# A minibinder against a hemerythrin-like domain: the interface, mutation by mutation

An arginine near the C-terminus marked this site on the target, a hemerythrin-like domain-containing protein from Pseudomonadota. It shared the surface with two histidines, other basic side chains and a hydrophobic patch beside the N-terminal loop.

Target sequence: MPNALISTAPDFSQPIAVLKHCHDKIRQQLSTLQNLLDHVPQHGSDAQAQQAAHNVMRYFNQSAPHHHADEEHDLLPMLRATATGEDADLLQKLTPEILAEHQQMDRLWLSLNLQLTQIADGAPVQAAPLLSPQDVQQFSAIYSAHMEKEETWIAPMAKRIFNDQQMQQLGAAMQQRRGIPA

The binder had 63 residues in three helices and met the target mainly through helix 1.

Starting sequence: MDGMTPDEFEMYLDIAKFLIMQAGERTGDEEATRRALERLYEQMKAYAERHGVSLSRFLSMLQ

Modelled complex:
């Protein structure tokens, strides 16, 4: 009989697909955040709003930092070590932009996290909105443009220039960062 | 899995399900996909039992 204690770890041999999945999850959270803007003024911080705020907070506090770390500590350095010619020129241009965008998104998230905490705790509707439309718009806009830049220029480059060993190396790093046993 | 908080385990479930479904789509092997999802569900049950967390917390992740 197979040993039930042997972990069947997820296969991270397709790490670029995992990074795209993380982008899709972020898009879902941005949509929920937009829906909260409409919901809370009409219904208050009811059970549905509290659950939605918790879900958005869990994702951006837990999963999104791992995603940014995958890019900053593994994907972009491996691309920089591999790319030549036009690919190297593009990385030299885009890498500082991507790093700066991650920092700006982190700063914007600090403000939104505080606002969502009030909704998650059931705070009553006040004269000033519990969730700032301007903050949500700014956060959503920078995140969406950032992901489009990565999906347009970074992910396709990795698919072209990484060999199988590099894909396995990237996948293993992503797995280890999350504490998932081999 | 024992060292994961429930939030970390939810992240694991999301990624694991995605990888299983993607592999199933690539191979067309529906039986292997079903077995992998069953193993993931057993991990979820074992984690919930071991950590005293309601199974219902995780069930939506496998939708």
């Amino acid at each position: 009989m197979p040993n039930a204690l042997i972990s069947t770890a997820p296969d991270f041999s397709q790490p670029i697909a995992v990074l795209k999945h993380c982008h899709d999850k972020i898009r879902q959270q941005l949509s929920t955040l937009q829906n909260l803007l409409d919901h809370v003024p009409q219904h208050g911080s009811d059970a549905q709003a509290q659950q939605a705020a918790h879900n958005v907070m869990r994702y951006f506090n837990q999963s999104a930092p791992h995603h940014h770390a995958d890019e900053e500590h593994d994907l972009l350095p491996m691309l920089r070590a591999t790319a030549t010619g036009e690919d190297a020129d593009l990385l030299q241009k885009l890498t500082p932009e991507i790093l700066a965008e991650h920092q700006q998104m982190d700063r914007l998230w600090l403000s939104l996290n505080l606002q969502l905490t009030q909704i998650a705790d059931g705070a009553p509707v006040q004269a000033a909105p519990l969730l700032s439309p301007q903050d949500v718009q700014q956060f959503s806009a920078i995140y969406s443009a950032h992901m489009e830049k990565e999906e347009t220029w970074i992910a396709p480059m990795a698919k072209r220039i990484f060999n199988d060993q590099q894909m396995q190396q990237l996948g293993a790093a992503m797995q280890q960062r999350r504490g998932i046993p081999a | 899995m024992d060292g994961m908080t429930p939030d970390e385990f939810e992240m694991y479930l999301d990624i694991a399900k995605f990888l299983i479904m993607q592999a199933g789509e690539r191979t067309g092997d529906e039986e292997a996909t079903r077995r992998a999802l069953e193993r993931l569900y057993e991990q979820m049950k074992a984690y919930a039992e071991r950590h005293g967390v309601s199974l219902s917390r995780f069930l939506s992740m496998l939708q």

All structures and binding changes described here were computational predictions, not measurements. Each step added mutations to the running best, and they were carried forward only if predicted binding improved.

## The hydrophobic face of helix 1

Step 1 introduced L19D and Q43E, and predicted binding got worse. Binder Leu19 had rested against target Pro10, Asp11 and Phe12, whereas Gln43, on binder helix 2, had no stable partner. The variant could not be placed reliably on the target. Losing a hydrophobic contact while bringing a carboxylate near target Asp11 seemed the likelier cause, though the mutations were not separated.

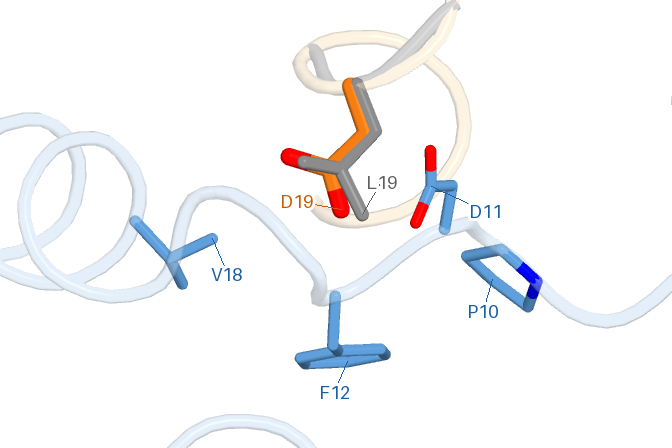
L19D overlaid on the earlier pose, with the old side chain gray, the new one orange, and target Pro10, Asp11, Phe12 and Val18 blue. Throughout, dashed lines are the polar contacts of just the one model drawn; the text counts only contacts that most of the models share.

Against the running best, step 2's Y12V, I15L and F18R likely lost heavily on binding. Binder Tyr12 had contacted target Ile180, Ile15 had met target Phe12 and Arg178, and Phe18 had covered target Ala17, Val18 and His21. No dependable binding mode remained. An arginine would suit that largely nonpolar patch poorly, but the other two mutations may also have loosened the fit.

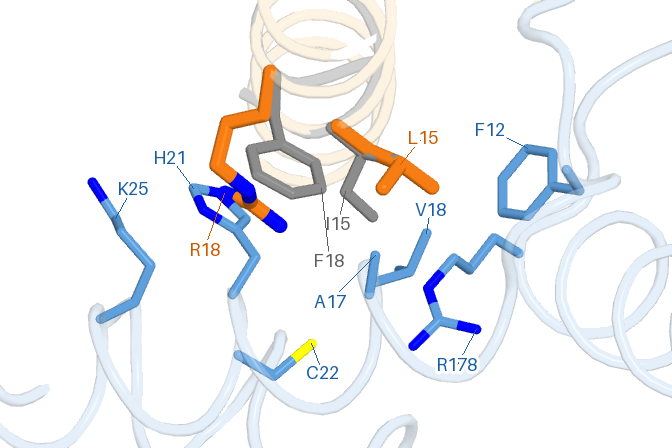
I15L and F18R superimposed on the earlier pose, near target Phe12, Ala17, Val18, His21 and Arg178.

## The target's terminal loops

Under M1L and E8Q, in step 3, modelled binding was improved. Binder Leu1 gave up the contact Met1 had made with target Pro181, and position 8 went from grazing target Gln62 to grazing Arg178 and Gly179. The binder also shifted: its Met4 reached target Pro181, and its Ile20 met target Ile6 and Thr8. Meanwhile, binder Asp7, Leu19 and Arg26 lost their packing with target Arg58, Phe12 and Gln14, respectively. The mutated residues' own contacts did not explain the gain, which may have come from the new seating. Both mutations were carried forward.

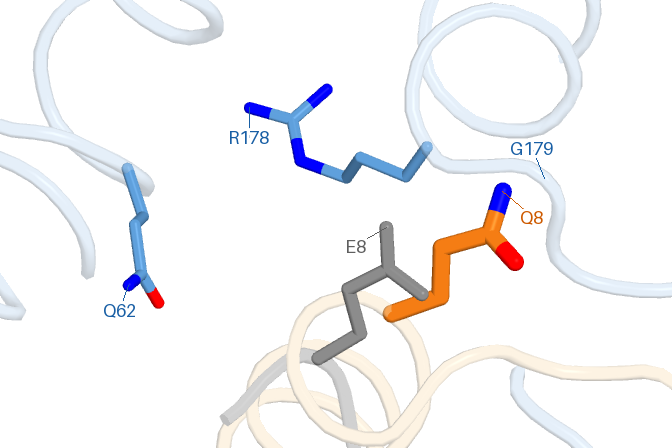
E8Q with target Gln62, Arg178 and Gly179.

Step 4 combined L19Y, I20N and A23L, and was predicted to be affinity-reducing. Binder Tyr19 kept the contacts with target Pro10 and Asp11, while Asn20 traded packing against target Ile6 and Thr8 for a hydrogen bond to the Thr8 backbone. Target Ile6 also lost binder positions 23, 32 and 36 as partners. Uncovering that hydrophobic side chain plausibly cost more than the new contacts returned.

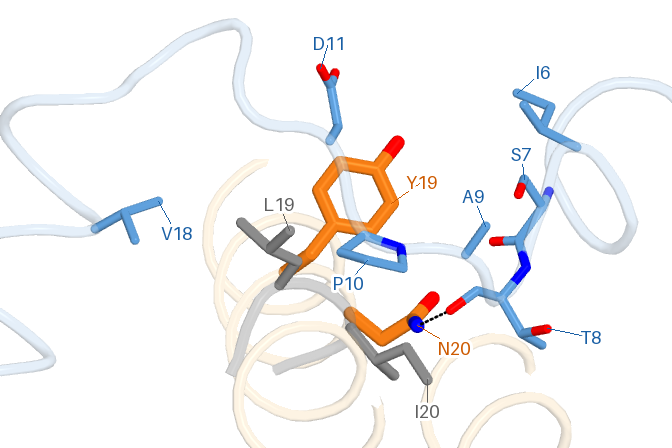
L19Y and I20N with target Ile6, Thr8, Pro10 and Asp11.

## The centre of helix 1 and the flank of helix 2

The D14H and R39V variant of step 5 showed far poorer predicted binding. Binder Asp14 had formed a hydrogen bond with target His21 and a salt bridge with target Lys25, while binder Arg39 had hydrogen-bonded to the backbone of target Ile6. Histidine lacks the negative charge, and a valine side chain cannot donate a hydrogen bond. Either loss could have contributed, and the resulting complex was too uncertain to inspect.

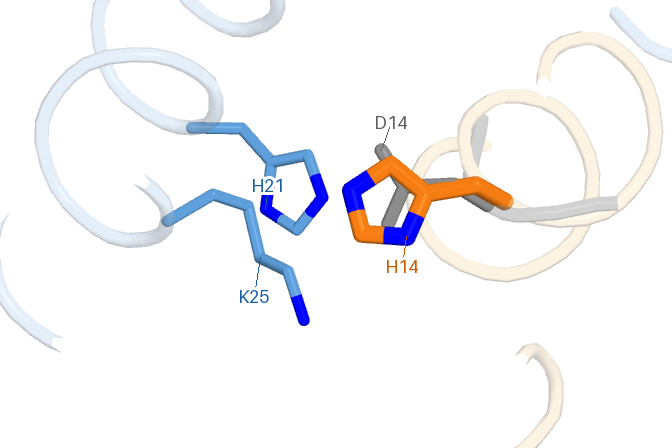
D14H with target His21 and Lys25.

In step 6, predicted affinity for the M11D, K17Y and F18Y variant went down sharply. Binder Met11 had lain against target His66 and Arg178, while binder Lys17 had no lasting contact. With no credible pose, the cause stayed open. Aspartate may have been too short to replace methionine, or the added hydroxyl at position 18 may have fitted poorly against target Ala17, Val18 and His21.

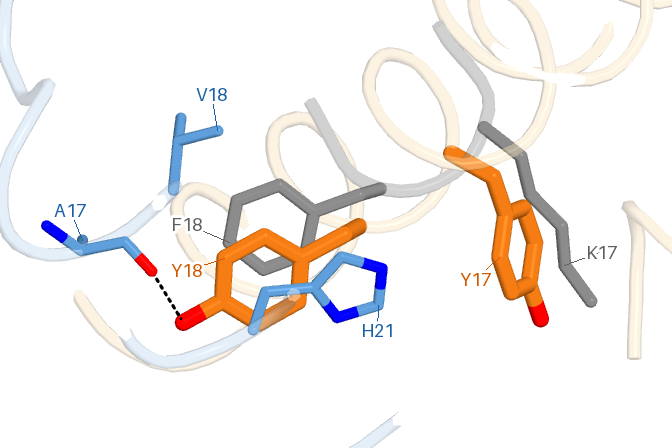
F18Y and K17Y with target Ala17, Val18 and His21.

With R26E, A32G and R39Y in step 7, computed binding stayed about where it was. Binder Tyr39 leaned on target Thr8 in place of the arginine's backbone hydrogen bond. Binder Gly32 only brushed target Ile6, and position 26 remained at the fringe of target Gln14. Arg39 thus looked replaceable, which pointed toward Asp14 as the more serious loss in step 5.

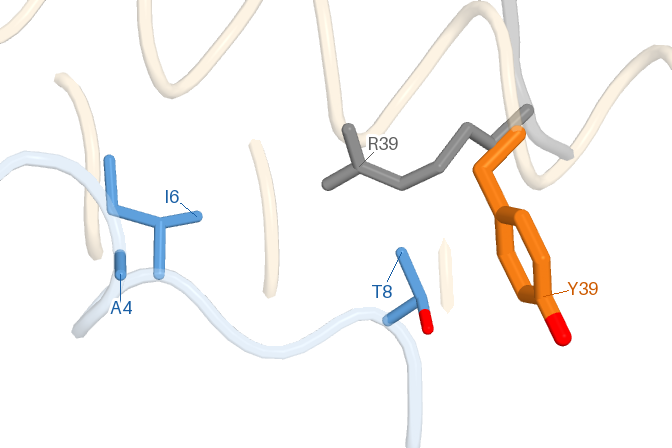
R39Y with target Ala4, Ile6 and Thr8.

Step 8, F18V and I20V, likely lost to the running best on binding by a wide margin. Both mutations kept hydrophobic character but removed bulk, one facing target Ala17, Val18 and His21, the other facing target Ile6 and Thr8. No convincing complex emerged, suggesting that nonpolar side chains here also needed enough reach.

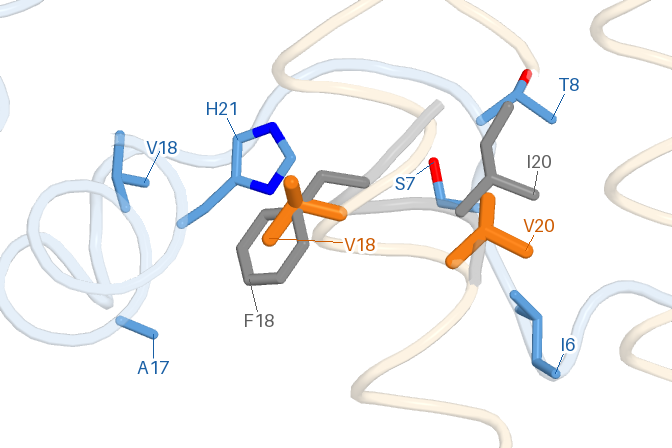
I20V and F18V with target Ile6, Thr8, Ala17, Val18 and His21.

Modelled binding under D14P and A32V, in step 9, was severely impaired. Proline removed the carboxylate that had engaged target His21 and Lys25, and, lacking a backbone NH, may have distorted helix 1. The binder's placement became unreliable, so an added effect from its Val32, where alanine had met target Ile6, could not be excluded.

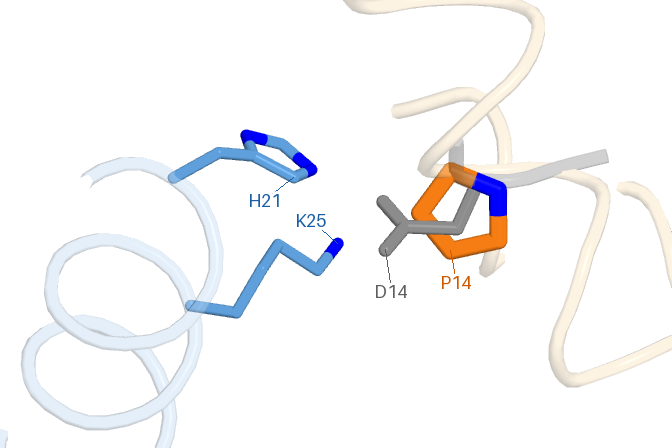
D14P overlaid on the earlier pose, with target His21 and Lys25.

## Along the contact face of helix 1

Step 10 brought M11T, Y12H and R26L, which together were predicted to reduce affinity. Binder Thr11 still touched target Arg178 but no longer reached His66. Binder His12 stayed against target Pro10 and Ile180 but lacked the tyrosine's hydrogen bond to the Thr8 backbone, and binder Leu26 made no stable contact. The shorter side chains at 11 and 12 probably cost more than was gained from a new hydrogen bond between binder Gln22 and target Gln14.

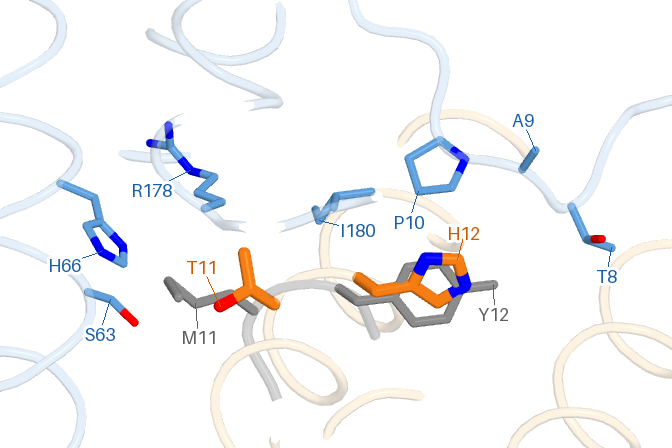
M11T and Y12H with target Thr8, Pro10, His66, Arg178 and Ile180.

Step 11's variant, L19V, D29S and T33R, showed essentially unchanged predicted binding. Binder Val19 kept target Asp11 but let go of Pro10, which binder Ile15 and Ala16 picked up, perhaps in compensation. Binder positions 29 and 33 were marginal to the interface before and after.

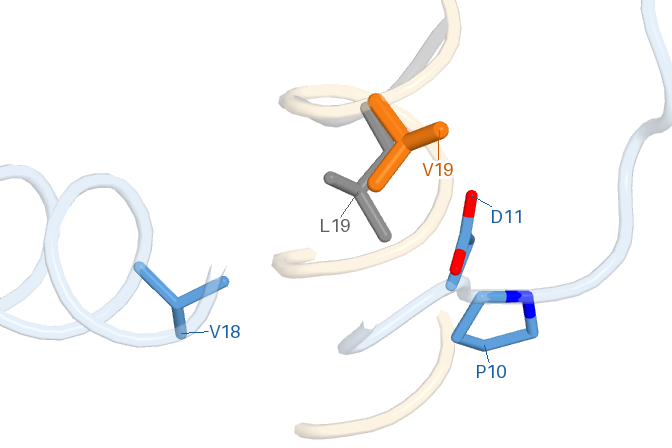
L19V with target Pro10, Asp11 and Val18.

In step 12, predicted affinity for the single mutation M11E went up. Binder Glu11 retained methionine's packing against target His66 and Arg178 and extended it to Ser63. It also added a hydrogen bond to His66 and a salt bridge with Arg178. Elsewhere, binder Leu19 regained target Phe12, while binder Met4 and Gln43 lost contacts with target Pro181 and Thr8. Glutamate apparently combined reach with a complementary charge, whereas the aspartate and threonine tried earlier, both among other mutations, were shorter. M11E joined the running best.

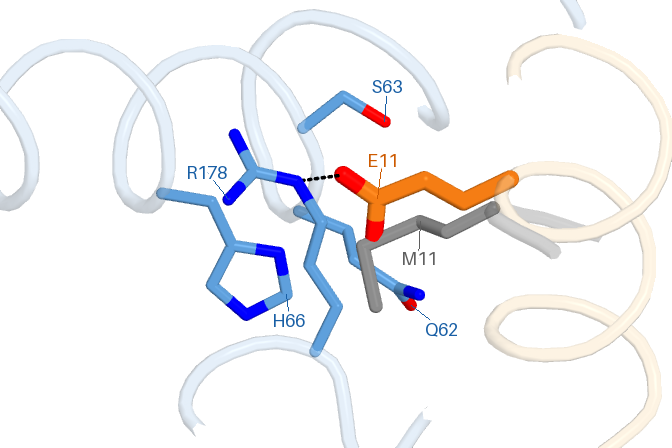
M11E with target Gln62, Ser63, His66 and Arg178.

When it came to D14Q, F18L and Q22S in step 13, computed binding got much worse. Glutamine could not reproduce the salt bridge to target Lys25, and leucine offered no aromatic face to target Ala17, Val18 and His21. Binder Gln22 had only skimmed target Gln14 and Ala17, making the first two mutations the stronger suspects, although no trustworthy pose was available to check.

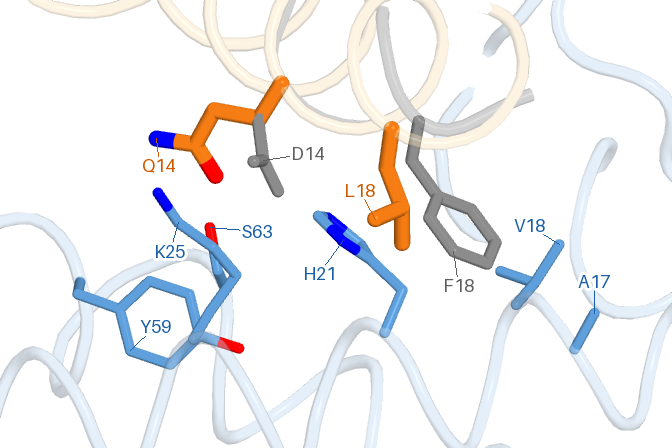
D14Q and F18L with target Ala17, Val18, His21 and Lys25.

## The outer surface and the rim

Against the running best, E49A and S56A in step 14 likely tied on binding. These positions, on binder helices 2 and 3, had no persistent contact with the target in either form, so trimming them presumably left the interface alone.

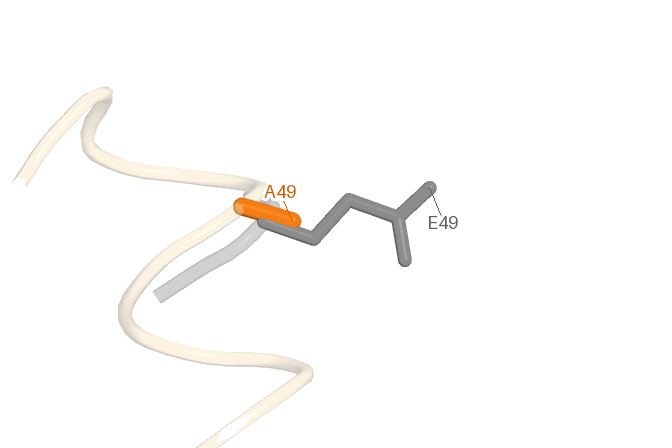
E49A, with no target residue near enough to be drawn.

Under Q8S and A32L, in step 15, predicted binding was preserved. Binder Ser8 gained a hydrogen bond to target Gln62, while binder Leu32 touched target Ile6 more lightly than alanine had. The effects may have cancelled, or both may have been small.

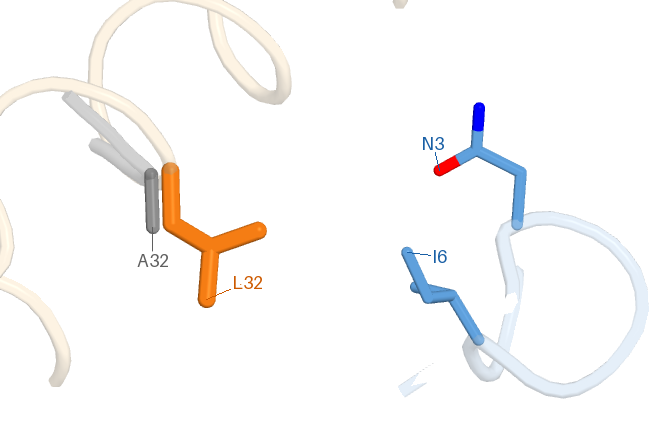
A32L with target Asn3 and Ile6.

Step 16 grouped E10A, M21E and Q22Y, and was predicted to be affinity-enhancing. Binder Tyr22 settled against target Gln14 and Ala17, which glutamine had scarcely reached, while binder Glu21 stayed out of contact. Binder Ala10 gave up a salt bridge with target Arg58, but a close like-charge approach between that arginine and binder Arg57 also disappeared. Added packing and reduced repulsion may both have helped, though no mutation was isolated. All three were kept.

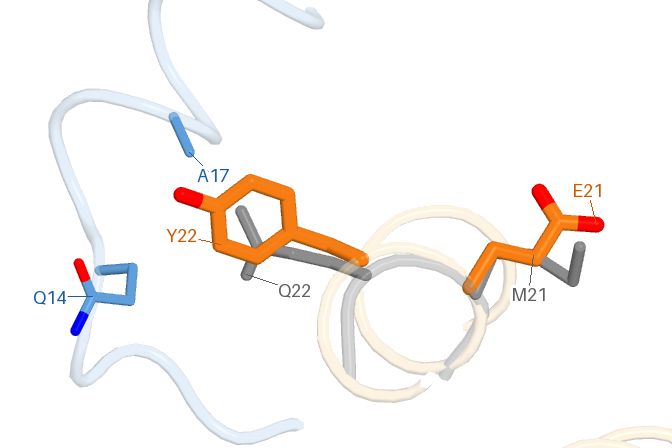
Q22Y and M21E with target Gln14 and Ala17.

## The interface as a whole

The overall best came from step 16 and carried M1L, E8Q, E10A, M11E, M21E and Q22Y. It was predicted to bind far better than the starting design, with a confidently modelled interface.

Final sequence: LDGMTPDQFAEYLDIAKFLIEYAGERTGDEEATRRALERLYEQMKAYAERHGVSLSRFLSMLQ

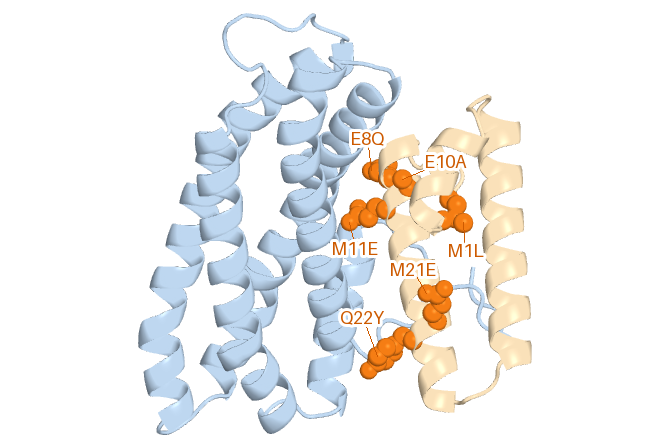
The final complex, with the target pale blue, the binder pale orange and side chains that differ from the start shown as orange spheres.

The predictions favored an interface carried by binder helix 1, with two acidic anchors: Glu11 for target His66 and Arg178, and Asp14 for target His21 and Lys25. Only Glu11 was tested alone, so the other preferences rested on grouped mutations and their contacts.

Beside the acids, they favored a ridge of aromatic and hydrophobic binder residues: Phe18 over target Ala17, Val18 and His21, and Tyr12, Ile15 and an aliphatic residue at 19 toward the target's terminal segments. Tyr22 appeared to extend that ridge to target Gln14. Binder positions 26, 29, 32, 33, 39, 49 and 56 each tolerated at least one substitution.

The clearest changes to avoid were replacements of binder Asp14 or Phe18, since every variant lacking either was predicted to bind far worse. Short side chains at 11, aspartate or tyrosine at 19, and smaller or polar replacements at 12 and 20 also appeared only in variants with weaker predicted binding.